# Substitutions in a nanobody against a winged helix-turn-helix regulator

The target was a winged helix-turn-helix transcriptional regulator from Actinomycetes.

Target sequence: MTNVASEKVFEETAESCGLIRDVLALIGEKWSVIVLDQLRDGPLRFNELRRAAAPVTQRMLSGSLRGLERDGLITRTVYPTVPPKVEYELTEAGRALNSLVYGVAGWADRYLPTVTASRTSYQETR

Starting nanobody (numbered sequentially, not by an antibody scheme): QVQLQESGGGLVQAGGSLRLSCAASGSISSDDLMGWYRQAPGKQREFVAISEALGTDYAGSVKGRFTISRDNAKNTVYLQMNSLEPEDTAVYYCNVRRLFTRYWGQGTQVTVSA

A model of the two together, with the target as the first chain:
């Protein structure tokens, strides 16, 4: 049976679990987190992002940008110039997610030796 | 680019306290992770403390004695070091961590005499 344990008063619904799963999946999407990281210092245009995130393909970058915009993590602004100029920028939520993703990198910095040792030990006891 | 400047190091007797400061400038934001590492002579640089989105974390050897805090308005991180031991003697480095990039200061010497 599924059992939910809580140290605090948390109520989780099926909708809330789905949203959490989607965020976890997003953090695992290489190009999405790289795009968020590249936008940290301000708005960028598509080609600036493509260069900064090389070797991302145009197809992969476009897909990541659409997903990030759909989820409210970036905004896309079209300026009425000739030709039109399009810029992408982090939202507040996108910036907060960057901070969390940076924490994952920090965790890796601290525990990679532990993980490596554990992996070696596991294989040796097999 | 990010520039980091540590201060507050020095000589102190065992059992004493010091407060380190690290001011960040350049392309820094409040969302960057800031922390402290240290390196004793002949040893590898080791983690000390970090201030991150969900709180703080410490190396086991300094838990309960060291406290990291952060002033986002000044882009400055502090390390309050209490109950210092001779084994805490090291160069202490400020660190800024992003996804694939780390920035380091030049370090400040902390020496704890018996």
């Amino acid at each position: 049976m599924t059992n939910v344990a809580s140290e605090k008063v948390f109520e989780e619904t099926a909708e809330s679990c789905g949203l959490i799963r989607d965020v976890l999946a997003l953090i695992g999407e290489k190009w999405s987190v790289i795009v968020l990281d590249q936008l940290r210092d301000g708005p960028l245009r598509f080609n600036e992002l493509r260069r900064a995130a090389a070797p991302v393909t145009q197809r992969m970058l476009s897909g990541s940008l659409r997903g990030l915009e759909r989820d409210g993590l970036i905004t896309r602004t079209v300026y009425p110039t000739v030709p039109p100029k399009v810029e992408y920028e982090l939202t507040e939520a996108g910036r907060a997610l960057n901070s969390l993703v940076y924490g994952v990198a920090g965790w890796a910095d601290r525990y990679l030796p532990t993980v490596t040792a554990s992996r070696t030990s596991y294989q040796e006891t097999r | 680019q990010v520039q980091l400047q540590e201060s507050g190091g020095g000589l102190v007797q065992a059992g004493g306290s010091l407060r380190l400061s690290c001011a960040a400038s350049g392309s820094i934001s409040s969302d960057d992770l800031m922390g402290w590492y240290r390196q004793a002579p002949g040893k590898q640089r080791e983690f000390v403390a970090i201030s991150e989105a969900l709180g703080t974390d410490y190396a086991g050897s300094v838990k309960g004695r060291f406290t990291i805090s952060r002033d986002n308005a000044k882009n400055t991180v502090y390390l309050q070091m209490n109950s210092l031991e001779p084994e805490d003697t090291a160069v202490y480095y400020c660190n800024v961590r992003r996804l694939f990039t780390r920035y380091w200061g030049q370090g400040t010497q902390v020496t704890v005499s018996a």

All structures and outcomes were computed predictions, and none was measured in a laboratory.

## 1. S29Y/R98N

All told, the S29Y/R98N candidate was predicted to bind more weakly than the starting design, which remained the parent sequence. Binder Ser29 in CDR1 had grazed target Arg40 and Arg95, while Arg98 in CDR3 had rested against target Tyr102 and the like-charged Arg40. The candidate could not be placed reliably, and neither substitution could be blamed alone.

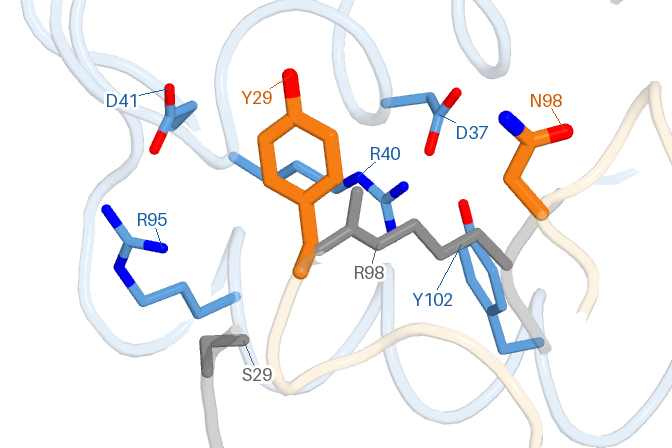
S29Y/R98N near target Arg40, Arg95 and Tyr102, with old side chains in gray, new ones in orange and target residues in blue. Each close-up shows one of several predicted models, with close polar atoms joined by dashes; the text follows the consensus of the predictions, so the two can differ.

## 2. D31L

D31L gave a better predicted binder than the parent sequence and was carried forward. Asp31 in CDR1 had formed a salt bridge with target Arg95 and a backbone hydrogen bond with target Ser99. Leucine instead packed against target Arg40, Asn98 and Tyr102. Covering the tyrosine ring and the aliphatic part of the arginine probably outweighed the polar contacts given up.

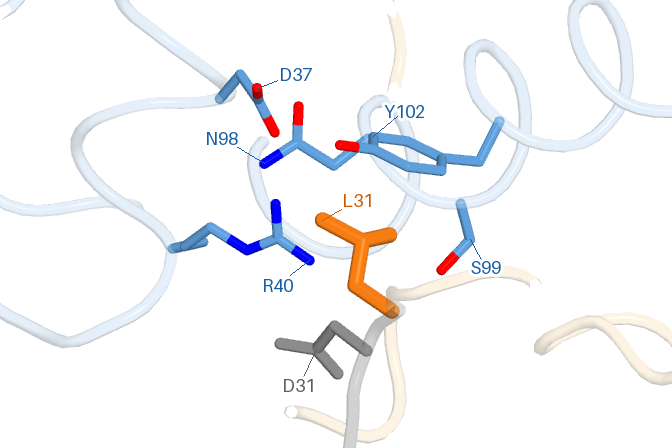
D31L near target Arg40, Asn98 and Tyr102, with the old binder laid onto the new pose.

## 3. R98F/L99Y

Once R98F/L99Y was introduced, the modelled interaction stayed about the same, and the pair was not kept. In CDR3, Phe98 removed a positive charge beside target Arg40 and lay against Arg40 and Tyr102. Binder Tyr99 added contact with target Val33 and Ile34 but lacked the leucine's backbone hydrogen bond to Tyr102. The pose shifted and binder Leu31 lost its packing, so gains and losses may have cancelled.

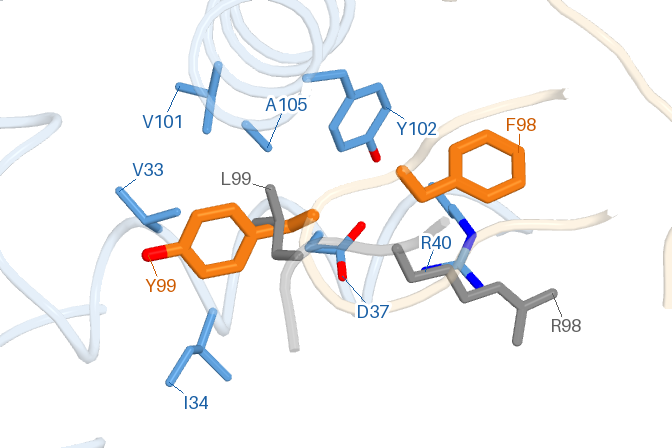
R98F/L99Y with target Val33, Ile34, Asp37, Arg40, Val101 and Tyr102.

## 4. S29K/R97H

The S29K/R97H candidate was predicted to bind far more weakly than the parent sequence. Binder Ser29 had hydrogen-bonded to target Arg40, and Arg97 in CDR3 had formed a salt bridge with target Asp109. Lysine might repel Arg40, and a short, mostly neutral histidine would pair poorly with Asp109. No dependable pose emerged to support either explanation.

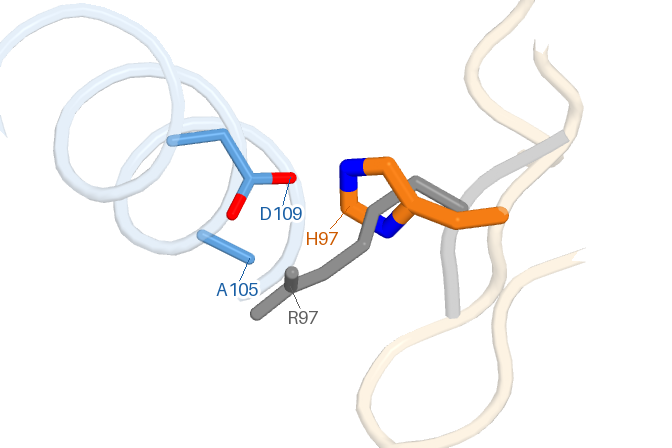
R97H with target Ala105 and Asp109.

## 5. A53S

With A53S, the binder was expected to be on par with the parent sequence, which was retained. Alanine and serine at this CDR2 position both only brushed target Ser99, and the added hydroxyl apparently found no useful partner.

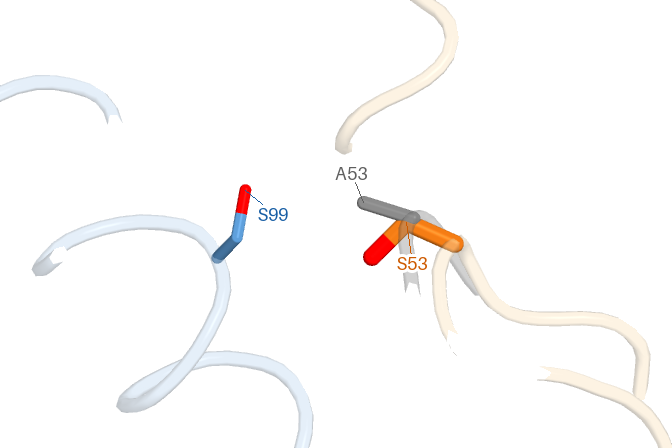
A53S beside target Ser99.

## 6. L31Y/R98Y

Once L31Y/R98Y was introduced, the predicted interaction weakened sharply, and no trustworthy placement was found. Binder Leu31 had fitted against target Arg40, Asn98 and Tyr102, and binder Arg98 had also leaned on Tyr102. Two bulky rings may have crowded this shared patch, although their effects were not separated.

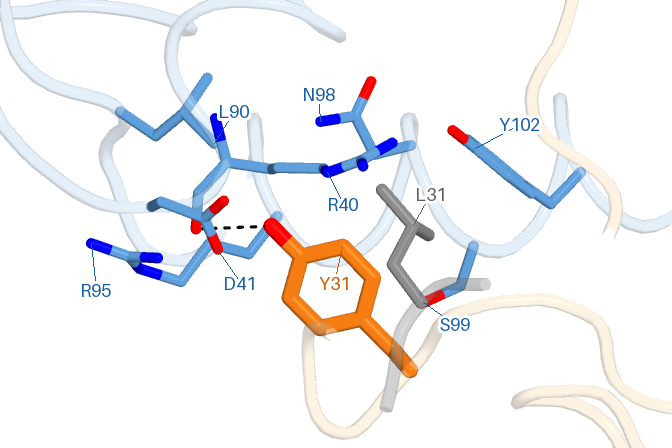
L31Y with target Arg40, Arg95, Asn98, Ser99 and Tyr102.

## 7. L31D/E52I

Overall, the L31D/E52I candidate was computed to bind more weakly than the parent sequence. Binder Asp31 merely skimmed target Arg40 and Tyr102, where leucine had packed. Ile52 in CDR2 stayed peripheral, near target Gly103 and Gly106. Elsewhere, binder Leu54 left target Leu100, while binder Asp57 and Phe100 gained packing. Losing Leu31 was a plausible cause, but this pair did not isolate it.

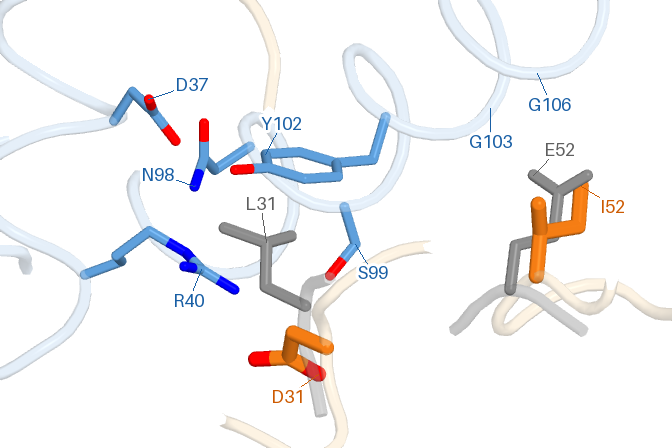
L31D/E52I with target Arg40, Asn98, Tyr102, Gly103 and Gly106.

## 8. E52T/R98K

E52T/R98K yielded a better predicted binder, and both substitutions joined D31L in the parent sequence. Binder Glu52 had lightly touched target Tyr102 and Gly103, whereas Thr52 made no consistent contact. Binder Lys98 remained near the like-charged target Arg40 without the arginine's packing on Tyr102, and binder Arg97 kept its salt bridge to target Asp109 but no longer packed there. These contacts did not explain the gain, and neither substitution could be credited alone.

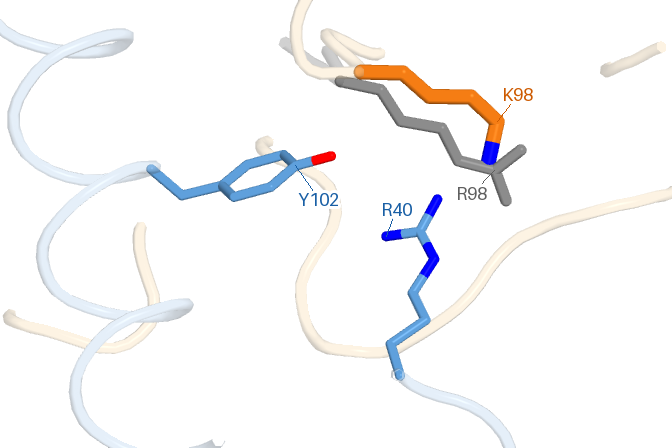
R98K with target Arg40 and Tyr102.

## 9. S29E

With S29E in place, the modelled interaction became far weaker. Binder Ser29's hydrogen bond to target Arg40 gave way to a salt bridge, but the glutamate also approached target Asp41, and binder Leu54 lost its packing on target Ser99. Repulsion from Asp41 may have outweighed the new ion pair, suggesting that a small neutral group better suited this patch of mixed charge.

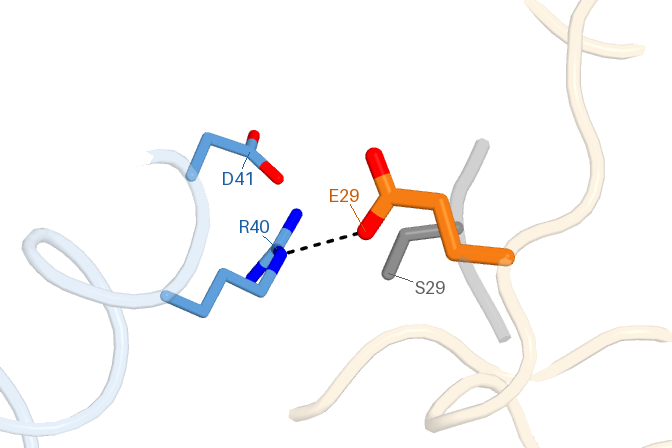
S29E with target Arg40 and Asp41.

## 10. L31N/A53V

All told, the L31N/A53V candidate was predicted to bind far more weakly than the parent sequence. Binder Asn31 still packed against target Tyr102 but not Arg40 or Asn98. Binder Val53 settled on target Ser99 as its neighbour Leu54 lost that contact. The salt bridge from binder Asp32 to target Arg40 also disappeared, as did the backbone hydrogen bond from binder Leu99 to target Tyr102. The disturbance thus appeared to spread across the loops.

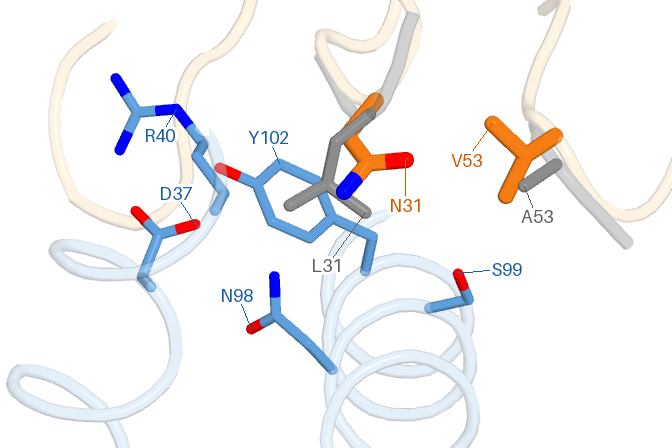
L31N/A53V with target Arg40, Asn98, Ser99 and Tyr102.

## 11. Y58F/K98G

Y58F/K98G left predicted binding level with the parent sequence and was not adopted. Phe58 in CDR2 made a backbone hydrogen bond to target Arg110, which the tyrosine had only grazed, and binder Gly98 removed a positive charge near target Arg40. These changes may have offset the loss of polar contacts from binder Ser29 and Asp32 to target Arg40, and from binder Leu99 to target Tyr102.

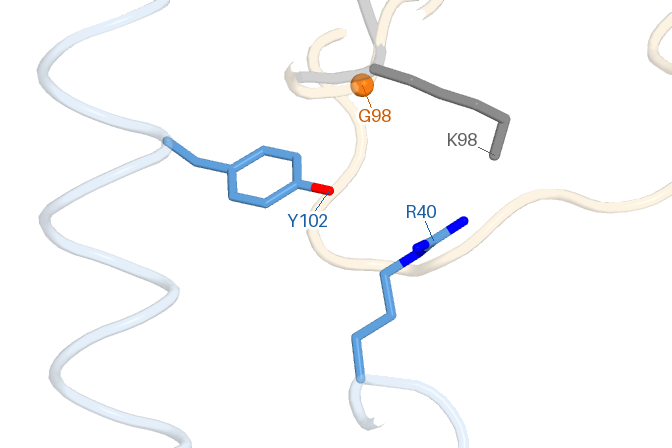
K98G with target Arg40 and Tyr102.

## 12. L31N

Once L31N was introduced alone, the computed interaction weakened. Binder Asn31 again packed only against target Tyr102, binder Ser29 and Asp32 lost their polar contacts with target Arg40, and binder Leu54 slipped off target Ser99. Asparagine is close to leucine in shape, so nonpolar character probably mattered here. The larger loss in candidate 10 suggested that A53V had added harm in that combination.

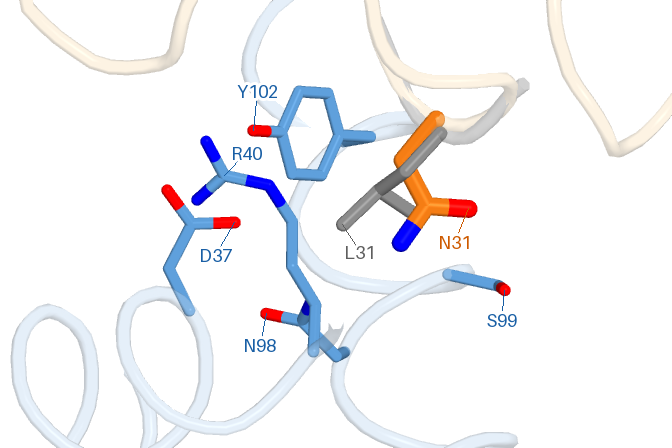
L31N with target Arg40, Asn98, Ser99 and Tyr102.

## 13. D32E

The D32E candidate was predicted to bind more weakly than the parent sequence. Both acids at this CDR1 position formed a salt bridge with target Arg40, so the contacts did not account for the difference. The longer, more flexible glutamate may have been costlier to hold in place.

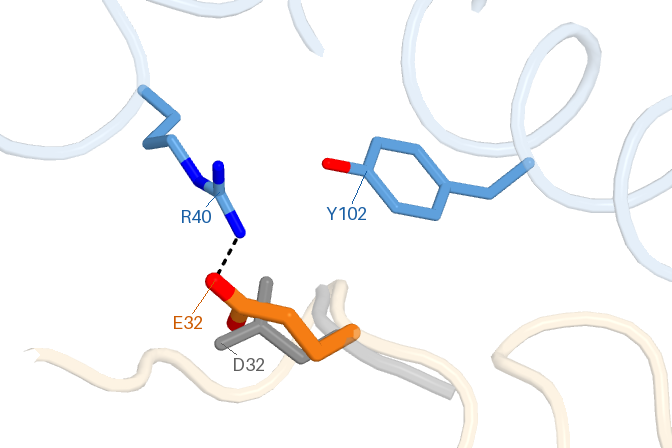
D32E with target Arg40 and Tyr102.

## 14. L31D

L31D on its own gave a poorer predicted binder than the parent sequence. Binder Asp31 made only glancing contact with target Arg40, Asn98, Ser99 and Tyr102. This mirrored candidate 2 and supported the inference that nonpolar packing served position 31 better than a negative charge, even beside an arginine.

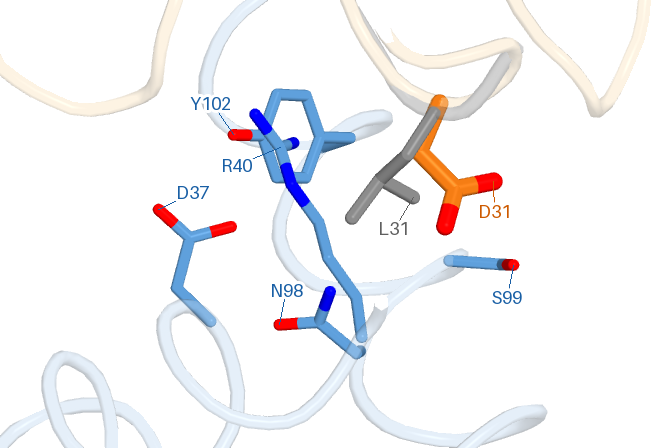
L31D with target Arg40, Asn98, Ser99 and Tyr102.

## 15. D32V

Once D32V was introduced, the predicted interaction weakened. Binder Val32 packed against target Tyr102 but could not replace the salt bridge to Arg40. Binder Ser29 also lost its hydrogen bond to target Arg40, and binder Leu31 came off target Tyr102. New contacts, including those from binder Tyr37 and Arg97 to target Asp109, apparently did not compensate.

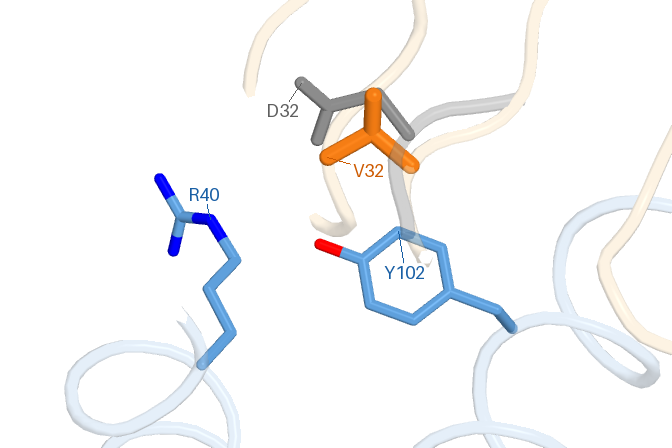
D32V with target Arg40 and Tyr102.

## 16. L33N

Overall, the L33N candidate was predicted to bind more strongly, and it became the parent sequence. Leu33 in CDR1 had rested on target Tyr102 and Ala105. Asparagine gave up Ala105 but still packed against Tyr102 and added a hydrogen bond to its backbone. That directional bond was probably worth more than the lost nonpolar contact.

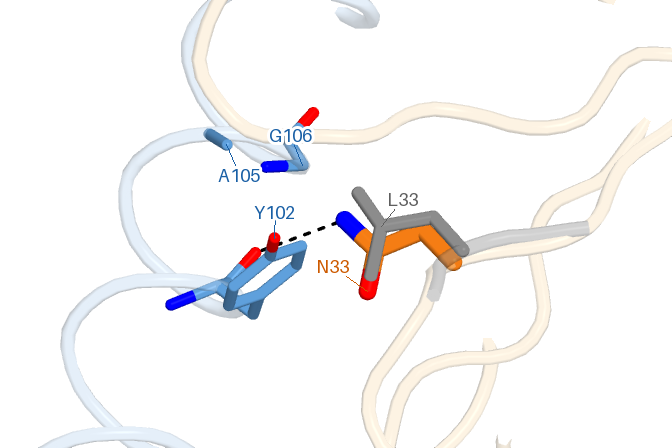
L33N with target Tyr102, Ala105 and Gly106.

## 17. L31D/D32G

L31D/D32G produced a far poorer predicted binder than the parent sequence. Binder Asp31 hydrogen-bonded to target Ser99 in place of the leucine's packing, and binder Gly32 had no side chain to pair with target Arg40. Added packing by binder Leu54, Arg97 and Leu99 did not rescue the candidate. The adjacent losses probably compounded each other, and glycine may also have loosened CDR1.

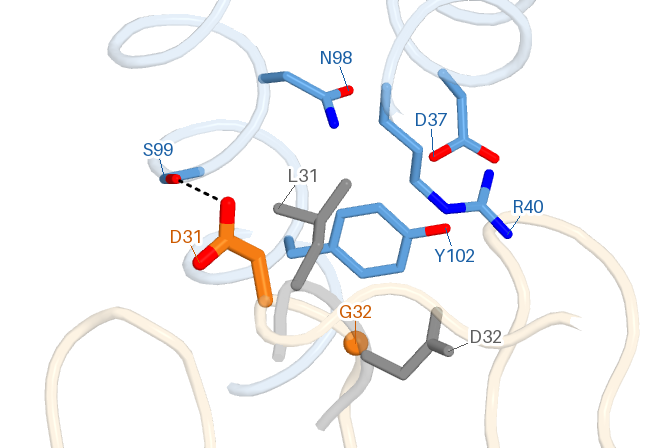
L31D/D32G with target Arg40, Asn98, Ser99 and Tyr102.

## Final design

The best design was candidate 16, carrying D31L/L33N/E52T/R98K. It was predicted to bind far better than the starting nanobody, with a confidently modelled interface.

Final sequence: QVQLQESGGGLVQAGGSLRLSCAASGSISSLDNMGWYRQAPGKQREFVAISTALGTDYAGSVKGRFTISRDNAKNTVYLQMNSLEPEDTAVYYCNVRKLFTRYWGQGTQVTVSA

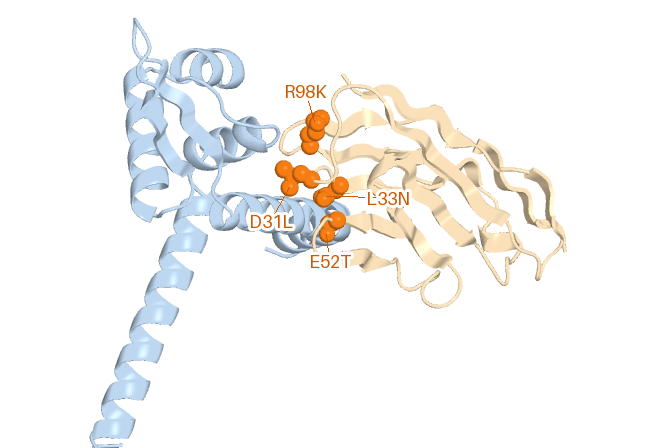
The whole final complex, with the target in pale blue, the binder in pale orange and side chains that differ from the start as orange spheres.

## What the predictions favored

The predictions favored a CDR1 fitted around Arg40 and Tyr102 on the target's helices. In the binder, this meant a small neutral Ser29 and a short acidic Asp32 engaging target Arg40, a nonpolar Leu31 against target Arg40, Asn98 and Tyr102, and an Asn33 amide reaching the backbone of target Tyr102. Single substitutions supported each choice, although candidates 3 and 11 suggested that some of these contacts could be traded for others.

In CDR3, the basic Arg97 and Arg102 paired with target Asp109. The hydrophobic binder Leu99 covered target Val33, Asp37, Val101 and Tyr102, and binder Phe100 met target Ile34. Binder Ala53 and Leu54 lay along target Ser99 and Leu100, and framework Phe47 rested on target Arg110. Of these binder positions, only 53 was varied alone, and it tolerated serine. Binder Thr52 and Lys98 were favored as a pair, for unclear reasons.

The predictions argued against glutamate at binder position 29, aspartate or asparagine at 31, and glutamate or valine at 32. S29Y/R98N, S29K/R97H and L31Y/R98Y were disfavored as pairs. Near target Arg40, a salt bridge alone did not ensure better predicted binding, and side-chain length, neighbouring charges and nonpolar packing all appeared to matter.